# Substitutions in a minibinder against an ASCH domain-containing protein

The target was an ASCH domain-containing protein from Bacilli.

Target sequence: METKIKQFWDDFAAEHGLVNVSEPEAWSFGTDADTLAQLVKQGIKTATTSGFELYAFDNDPLPKVGEYNIILDSQNEPVCVTKTKVVEVLPFKYISAEHAYHEGEGDRSYDYWHQVHVDFFTKEYASYNATFTPESKCVCEVFELVE

Starting binder, an 86-residue minibinder: GFDEFEQAIFDALREEAERVRDDPEAREALAAAAKRVYNFLMVELMEFEYEDPDFDEDPELQESVEELRERYRREFSEVEEALEEQ

This is the structural model for those sequences.
């Protein structure tokens, strides 16, 4: 974890009385990183969706309830901290309009969310020599901004 | 754990890799097939982790799964090496 990000976390954890918590992951959203980080900071974006198979391909652990995350902007500057509240795995085709709305993207419609994610996952899975379909399992997370 | 069926699959992939390594189109096709087998196994293992209600509280199970994951990585790497060996 980069020095400026670690210092941000140390100050944040001290200010919020977070003692003996595991070190958070620090990351930025894959597209529109500045816009999406601000949506989280404003409390508009409280959910995100990732590809279940991609965790396996990258040897990344699945997210767990209770984990803290540092959301970065496109310049790798810390914007805010979230805490994961829900983690569910379900096929892409069953993801609800309510979840899509809480992702906060565009006009917050299901149709907008659906097209953006089909486009994104189709390209992402192809880079792993895999195919994204409506049956592909997704990791649906709900998180809260830590203020 | 890693079983005789999985061993037979990786043995067959490695043997075929040695046979086709000097044929560019066959090499590419075999590399893709081996990657798909590897990806399938890694996804199945992660599905097991997610679905097993005791996984997070069972260190021996966690260790067994990690050993299996490392075995799949090693076997796949050996197929890739066989495709490139000179």
């Amino acid at each position: 974890m980069e020095t400026k990000i670690k210092q941000f976390w140390d100050d944040f954890a001290a200010e919020h009385g977070l003692v003996n918590v595991s070190e958070p992951e620090a990351w930025s959203f894959g597209t529109d990183a500045d816009t999406l980080a601000q949506l989280v900071k404003q409390g508009i974006k409280t959910a995100t969706t990732s590809g279940f198979e991609l965790y396996a391909f990258d040897n990344d652990p699945l997210p767990k309830v209770g984990e803290y995350n540092i959301i970065l902007d496109s310049q790798n500057e810390p914007v805010c901290v979230t805490k994961t509240k829900v983690v569910e795995v379900l096929p892409f085709k069953y993801i609800s309009a309510e979840h899509a709305y809480h992702e906060g993207e565009g006009d917050r419609s299901y149709d907008y969310w659906h097209q953006v994610h089909v486009d994104f996952f189709t390209k992402e899975y192809a880079s792993y020599n895999a195919t994204f379909t409506p049956e592909s399992k997704c990791v649906c997370e709900v998180f809260e901004l830590v203020e | 754990g890693f079983d005789e069926f999985e061993q037979a699959i990786f043995d067959a992939l490695r043997e075929e890799a040695e046979r086709v390594r000097d044929d560019p189109e066959a090499r590419e096709a075999l590399a893709a097939a081996a990657k798909r087998v590897y990806n399938f196994l890694m996804v199945e293992l992660m599905e097991f982790e997610y679905e097993d209600p005791d996984f997070d509280e069972d260190p021996e199970l966690q260790e067994s799964v990690e050993e299996l994951r490392e075995r799949y990585r090693r076997e796949f790497s050996e197929v890739e090496e066989a495709l490139e060996e000179q």

All structures and outcomes here were predicted by computation rather than measured, and real binding may differ.

## Design 1: V43R

Val43, on the binder's second helix, rested against the target's Glu53 and Phe57. V43R left the binder a far weaker one in the prediction, and the starting design remained the baseline. The complex could not be modelled reliably. Arginine might have paired with Glu53, but was probably too bulky for a spot that had held a compact valine.

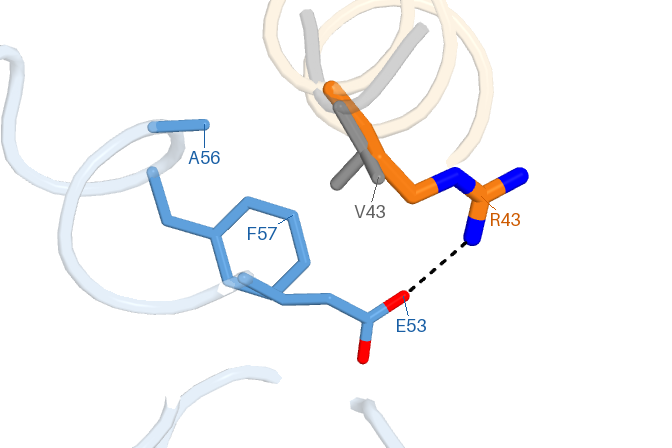
V43R near Glu53, Ala56 and Phe57, with the old side chain in gray, the new one in orange and target residues in blue. The close-ups each come from a single predicted structure, whose polar contacts are dashed; some don't hold up in repeat predictions, and the text doesn't count them.

## Design 2: M46L

Met46, a turn further along, lay against the target's Phe52, Tyr55, Ala56 and Leu62. Predicted binding by the M46L variant surpassed that of the baseline, which it replaced. Leucine kept the same partners, and the binder's Arg69 gained a hydrogen bond to the target's Asn59. A branched, less flexible side chain may have filled this hydrophobic patch at a lower cost in conformational freedom.

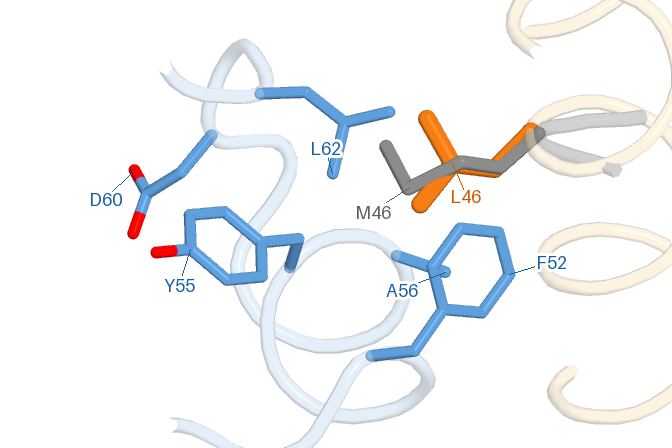
M46L among the target's Phe52, Tyr55, Ala56, Asp60 and Leu62.

## Design 3: E57D

Glu57, in a binder loop, had no persistent contact with the target. With E57D, computed binding came out about equal to the baseline, and the substitution was not kept. Aspartate found no partner either, so shortening the acid presumably mattered little here.

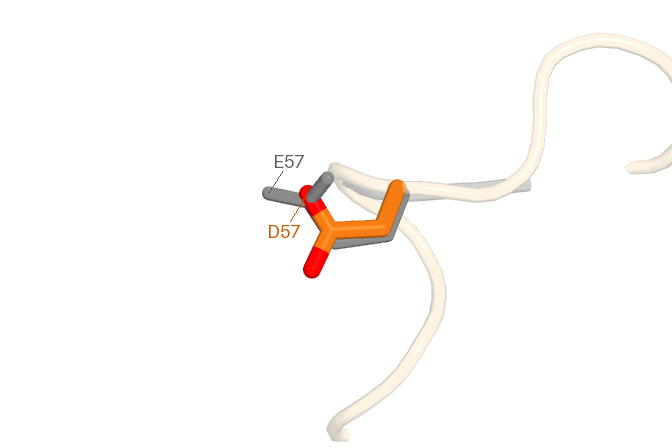
E57D, with no target residue near enough to be drawn.

## Design 4: L46A

L46A trimmed the binder leucine that touched the target's Phe52, Tyr55, Ala56 and Leu62. The result was likely a much poorer binder than the baseline and was dropped. No dependable binding arrangement emerged, suggesting that a methyl group left too much of the patch uncovered.

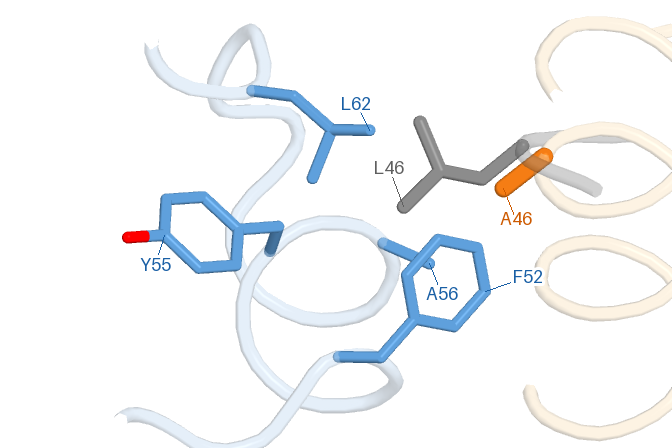
L46A facing the target's Phe52, Tyr55, Ala56 and Leu62.

## Design 5: N39R

Asn39, earlier in the binder's second helix, leaned on the target's Phe57. N39R made the binder a far stronger one in the prediction and joined M46L in the baseline. Arginine kept the Phe57 contact and added a hydrogen bond to the backbone of the target's Tyr128. Its length probably let it lie along the aromatic ring while offering a donor to a carbonyl beyond asparagine's reach.

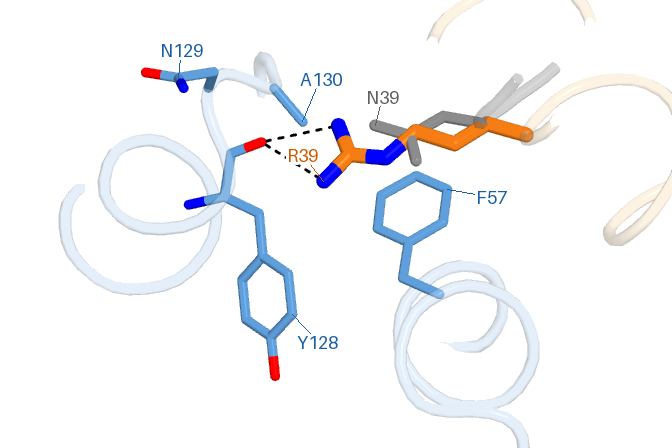
N39R beside the target's Phe57, Tyr128, Asn129 and Ala130.

## Design 6: L46Q and E47D

These substitutions replaced the binder's Leu46, on the hydrophobic patch, and Glu47, which touched the target's Phe52 and formed a salt bridge with Lys137. Modelled binding trailed the baseline by a wide margin, and neither was kept.

Gln46 retained leucine's partners and added hydrogen bonds to the backbone of Phe52 and Ala56. Asp47 preserved the glutamate's contacts, while the binder's Val43 lost a contact it had by then with Ala56. Burying a polar amide may have cost more than its hydrogen bonds repaid, although the shorter acid could also have contributed.

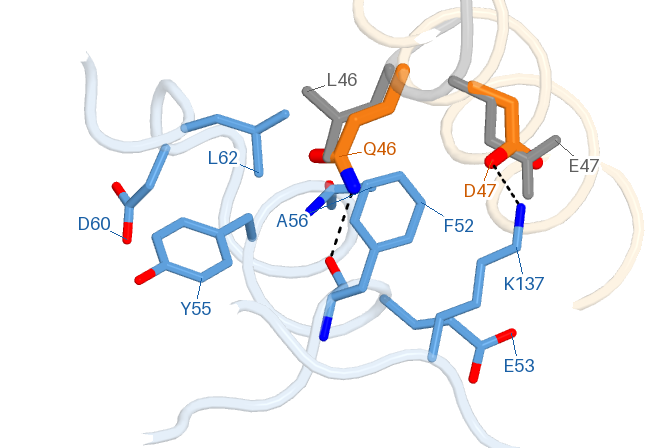
L46Q and E47D with the target's Phe52, Glu53, Tyr55, Ala56, Asp60, Leu62 and Lys137.

## Design 7: R39S and E49Q

The binder's Arg39 spanned the target's Phe57 and Tyr128, and Glu49, on the same helix, formed a salt bridge with the target's Lys64. With R39S and E49Q, predicted binding came out much weaker, so the baseline stood. Ser39 still touched Phe57 but lost the backbone hydrogen bond, and neutral Gln49 had no lasting partner. Either loss could have been responsible.

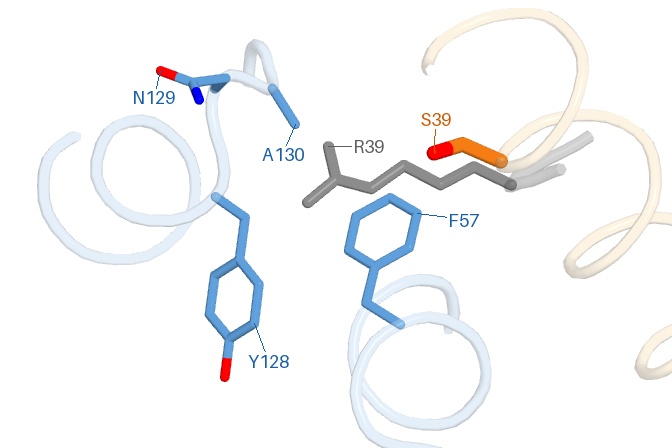
R39S near the target's Phe57, Tyr128, Asn129 and Ala130.

## Design 8: R39A

R39A changed only the binder arginine that contacted Phe57 and the Tyr128 backbone. This was likely a far poorer binder than the baseline and was set aside. Alanine still met Phe57 but could not hydrogen-bond to Tyr128. Merely touching the ring was apparently insufficient without arginine's reach and polar tip.

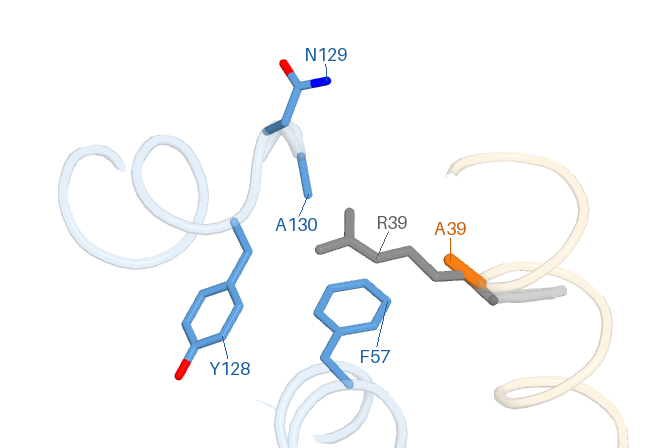
R39A opposite the target's Phe57, Tyr128, Asn129 and Ala130.

## Design 9: E49D and F55M

The binder's Glu49 paired with the target's Lys64, which Phe55 in the following loop only grazed. Together, E49D and F55M left a much weaker predicted binder, and both were discarded. Neither new residue held on to the target, and the binder's Asp56 also lost its salt bridge to Lys64. Disengagement from that lysine plausibly explained the decline, though the blame could not be divided.

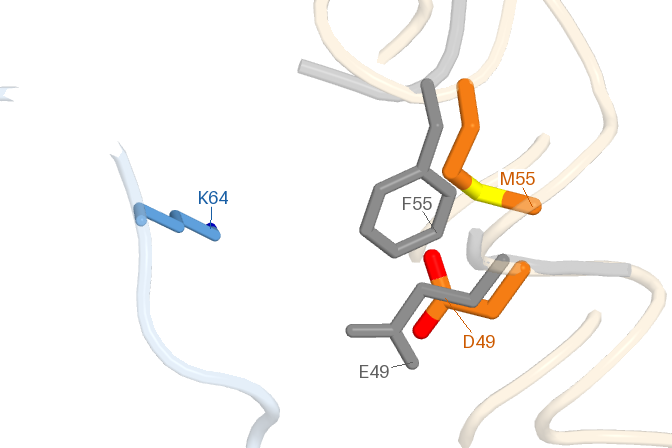
E49D and F55M around the target's Lys64.

## Design 10: Y50L

Tyr50, on the binder's second helix, lay against the target's Leu62 and Val89 and hydrogen-bonded to the backbone of Val89, in a strand. Computed binding by the Y50L variant fell far behind the baseline, so tyrosine stayed. Leucine touched Phe52 and Val89 but gave up Leu62 and the hydrogen bond. The site seemed to need more than hydrophobicity, perhaps a ring that delivered a hydroxyl to the strand.

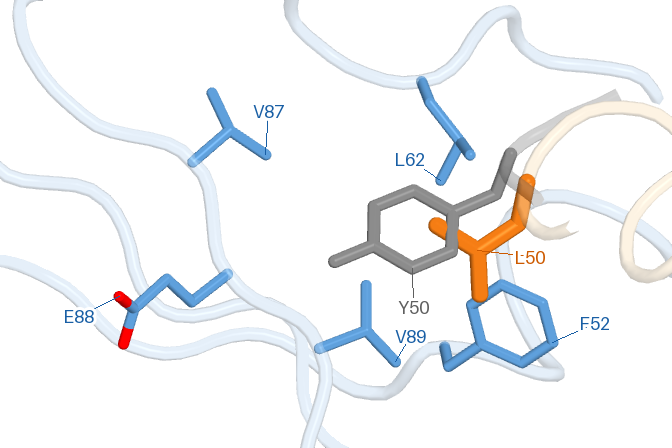
Y50L with the target's Phe52, Leu62, Val87, Glu88 and Val89.

## Design 11: E49D

Here the binder's Glu49, partner to the target's Lys64, was shortened on its own. With E49D, predicted binding came out far weaker than the baseline, and it was not adopted. The variant could not be placed on the target with any certainty. Aspartate kept the charge but may have been a methylene too short for the salt bridge. Phe55 evidently did not need to change for a large loss to occur.

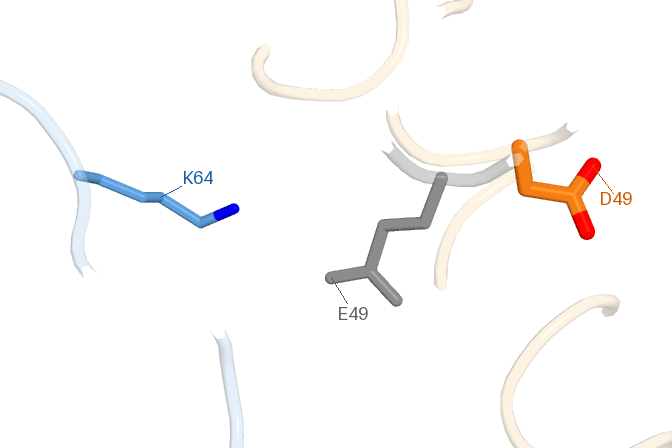
E49D near the target's Lys64, with the variant overlaid on the earlier design's pose.

## Design 12: L46V

L46V put a smaller hydrophobic residue where the binder's leucine met Phe52, Tyr55, Ala56 and Leu62. It was likely a much poorer binder, and the baseline was unchanged. Valine lost Tyr55 while keeping the other partners. Like alanine, it probably underfilled the site, and its β-branching is also less favorable in a helix.

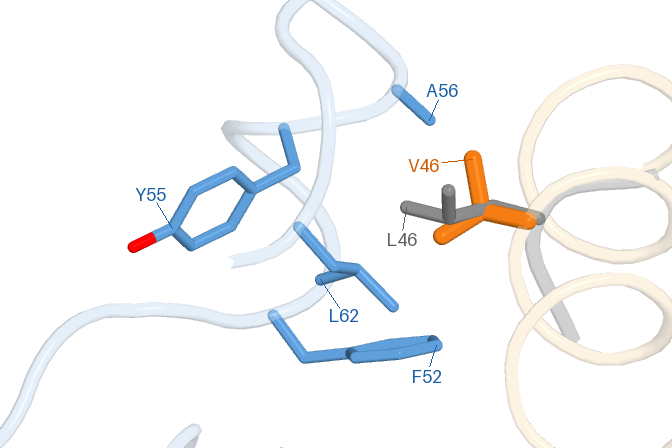
L46V against the target's Phe52, Tyr55, Ala56 and Leu62.

## Design 13: R39K

R39K exchanged the binder's arginine at Phe57 and Tyr128 for another long cation. It left the binder weaker in the prediction, though less drastically than alanine, and was not retained. Lysine kept both the Phe57 contact and the backbone hydrogen bond, while the binder's Val43 lost touch with Ala56. The hydrogen bond alone therefore did not seem to explain arginine's advantage, and its flat guanidinium group may have fitted better.

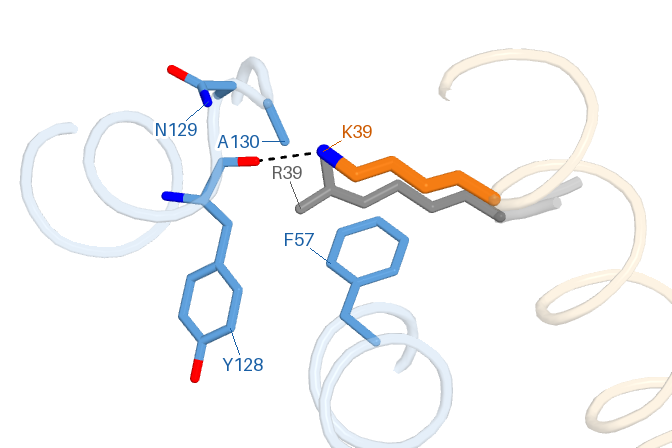
R39K alongside the target's Phe57, Tyr128, Asn129 and Ala130.

## Design 14: M42D

Met42, on the binder's second helix, only brushed the target's Ala56 and Asn59. Modelled binding by the M42D variant trailed the baseline, which stayed in place. Asp42 settled against Ala56, and Arg39 gained a hydrogen bond to the backbone of the target's Asn129. However, the binder's Val43 lost Ala56, and Arg69 lost its hydrogen bond to Asn59. A carboxylate beside a nonpolar residue may have been costly to desolvate and disturbed its neighbors.

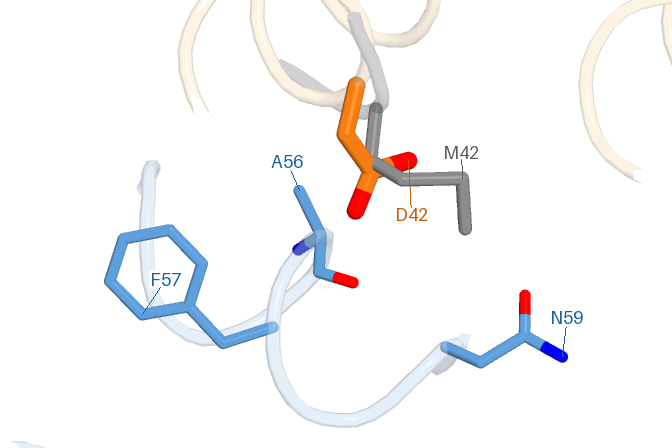
M42D near the target's Ala56, Phe57 and Asn59.

## Design 15: M42L and E44Q

This design changed the binder's Met42, at the fringe of Ala56 and Asn59, and nearby Glu44, which had no regular target partner. With M42L and E44Q, predicted binding came out stronger, and both entered the baseline. Leu42 only skimmed Ala56, and Gln44 stayed uninvolved. The contacts did not explain the gain, and neither substitution could be credited alone.

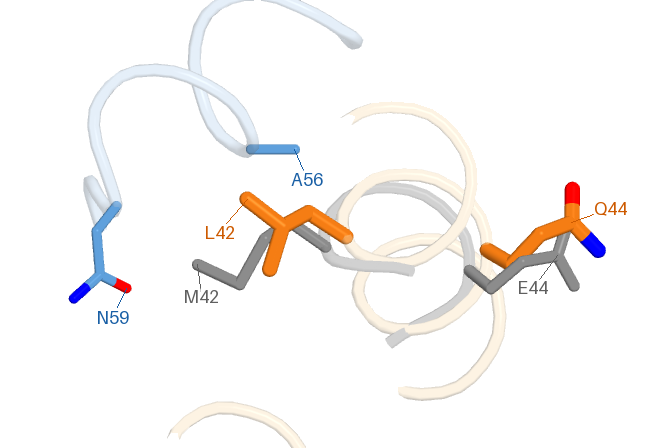
M42L and E44Q with the target's Ala56 and Asn59.

## Design 16: Y50F and R69Y

The binder's Tyr50 engaged Leu62 and Val89, while Arg69, on the third helix, now made only glancing contact with the target's Asn59. Y50F with R69Y gave what was likely a far poorer binder than the new baseline, and both were dropped. Phe50 touched Leu62, Glu88 and Val89 but lacked the hydroxyl for the backbone hydrogen bond, and Tyr69 remained marginal. That missing bond, also absent with leucine, was the natural suspect, although R69Y could not be excluded.

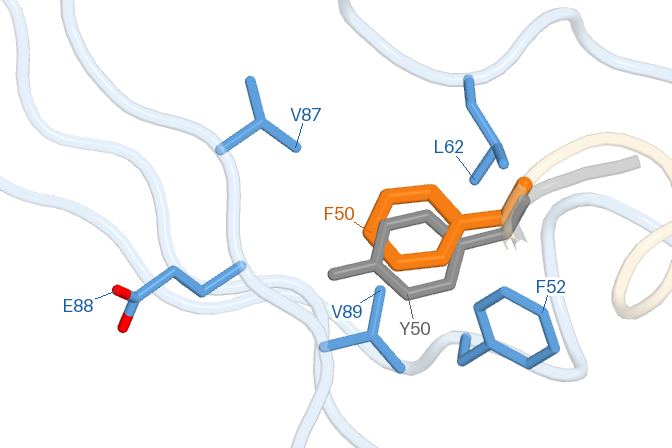
Y50F among the target's Phe52, Leu62, Val87, Glu88 and Val89.

## Design 17: R39A

R39A was tried again, now with Leu42 and Gln44 present, replacing the arginine that still engaged Phe57 and Tyr128. It left a much weaker predicted binder and was again rejected. Alanine retained only Phe57, and closer contact between the binder's Arg69 and the target's Asn59 apparently did not compensate.

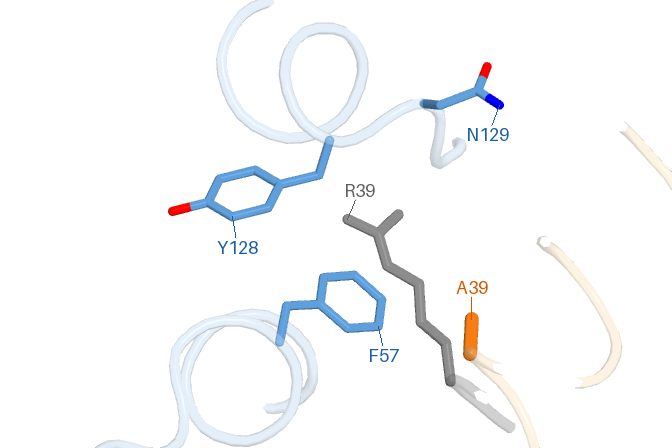
R39A facing the target's Phe57, Tyr128 and Asn129.

## Design 18: R39Y

R39Y placed an aromatic ring where the binder's arginine met Phe57 and the Tyr128 backbone. Computed binding fell behind the baseline, so arginine remained. Tyr39 lay against both target residues but made no backbone hydrogen bond. The binder's Leu42 moved closer to Ala56, while Asp56 lost its close packing with the target's Lys64. Aromatic contact seemed to replace only part of arginine's contribution.

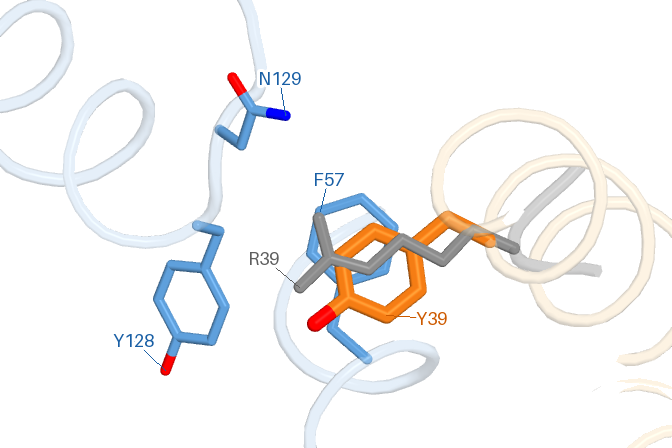
R39Y beside the target's Phe57, Tyr128 and Asn129.

## Design 19: R39M

R39M swapped the same binder arginine, at Phe57 and Tyr128, for a long, uncharged side chain. Predicted binding came out weaker than the baseline, and the substitution was not kept. Methionine touched Phe57 without bonding to Tyr128. Its loss was milder than alanine's, suggesting that length helped even without a donor.

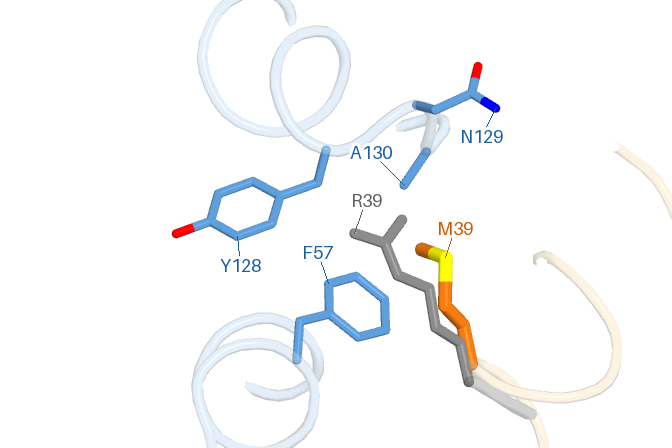
R39M near the target's Phe57, Tyr128, Asn129 and Ala130.

## The final design

The best design was design 15, carrying N39R, M42L, E44Q and M46L. It was predicted to bind far better than the start, with a confidently modelled interface.

Final sequence: GFDEFEQAIFDALREEAERVRDDPEAREALAAAAKRVYRFLLVQLLEFEYEDPDFDEDPELQESVEELRERYRREFSEVEEALEEQ

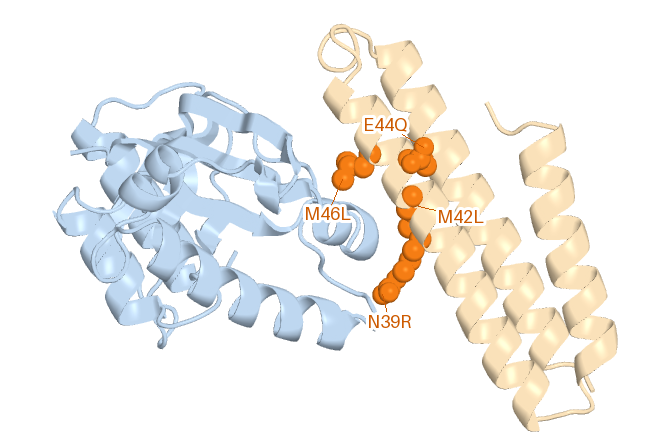
The whole final complex, with the target in pale blue, the binder in pale orange and side chains that differ from the start as orange spheres.

## What this target wants from a binder

The predictions favored a helix with leucine at binder position 46, covering the target's Phe52, Tyr55, Ala56 and Leu62. Methionine served less well, and alanine and valine much less so. At position 39 they favored arginine, lying against Phe57 and bonding to the Tyr128 backbone. Other long side chains were partial replacements, and alanine a poor one. Position 50 did best with tyrosine, hydrogen-bonded to the Val89 backbone, and position 43 with compact valine beside the target's Glu53.

Binder acids met the target's lysines, with Glu47 at Lys137 and Asp56 at Lys64. Glu49 also appeared worth keeping, although its salt bridge was not among the final design's main contacts. Leu42 and Gln44 were favored as a pair, for reasons that remained unclear.

The predictions argued against arginine at 43, aspartate at 42 or 49, small residues at 39 or 46, and, more tentatively, a polar residue at 46 or a missing hydroxyl at 50. Keeping the charge or adding hydrogen bonds did not by itself preserve predicted binding, which also seemed to depend on each side chain's length and shape.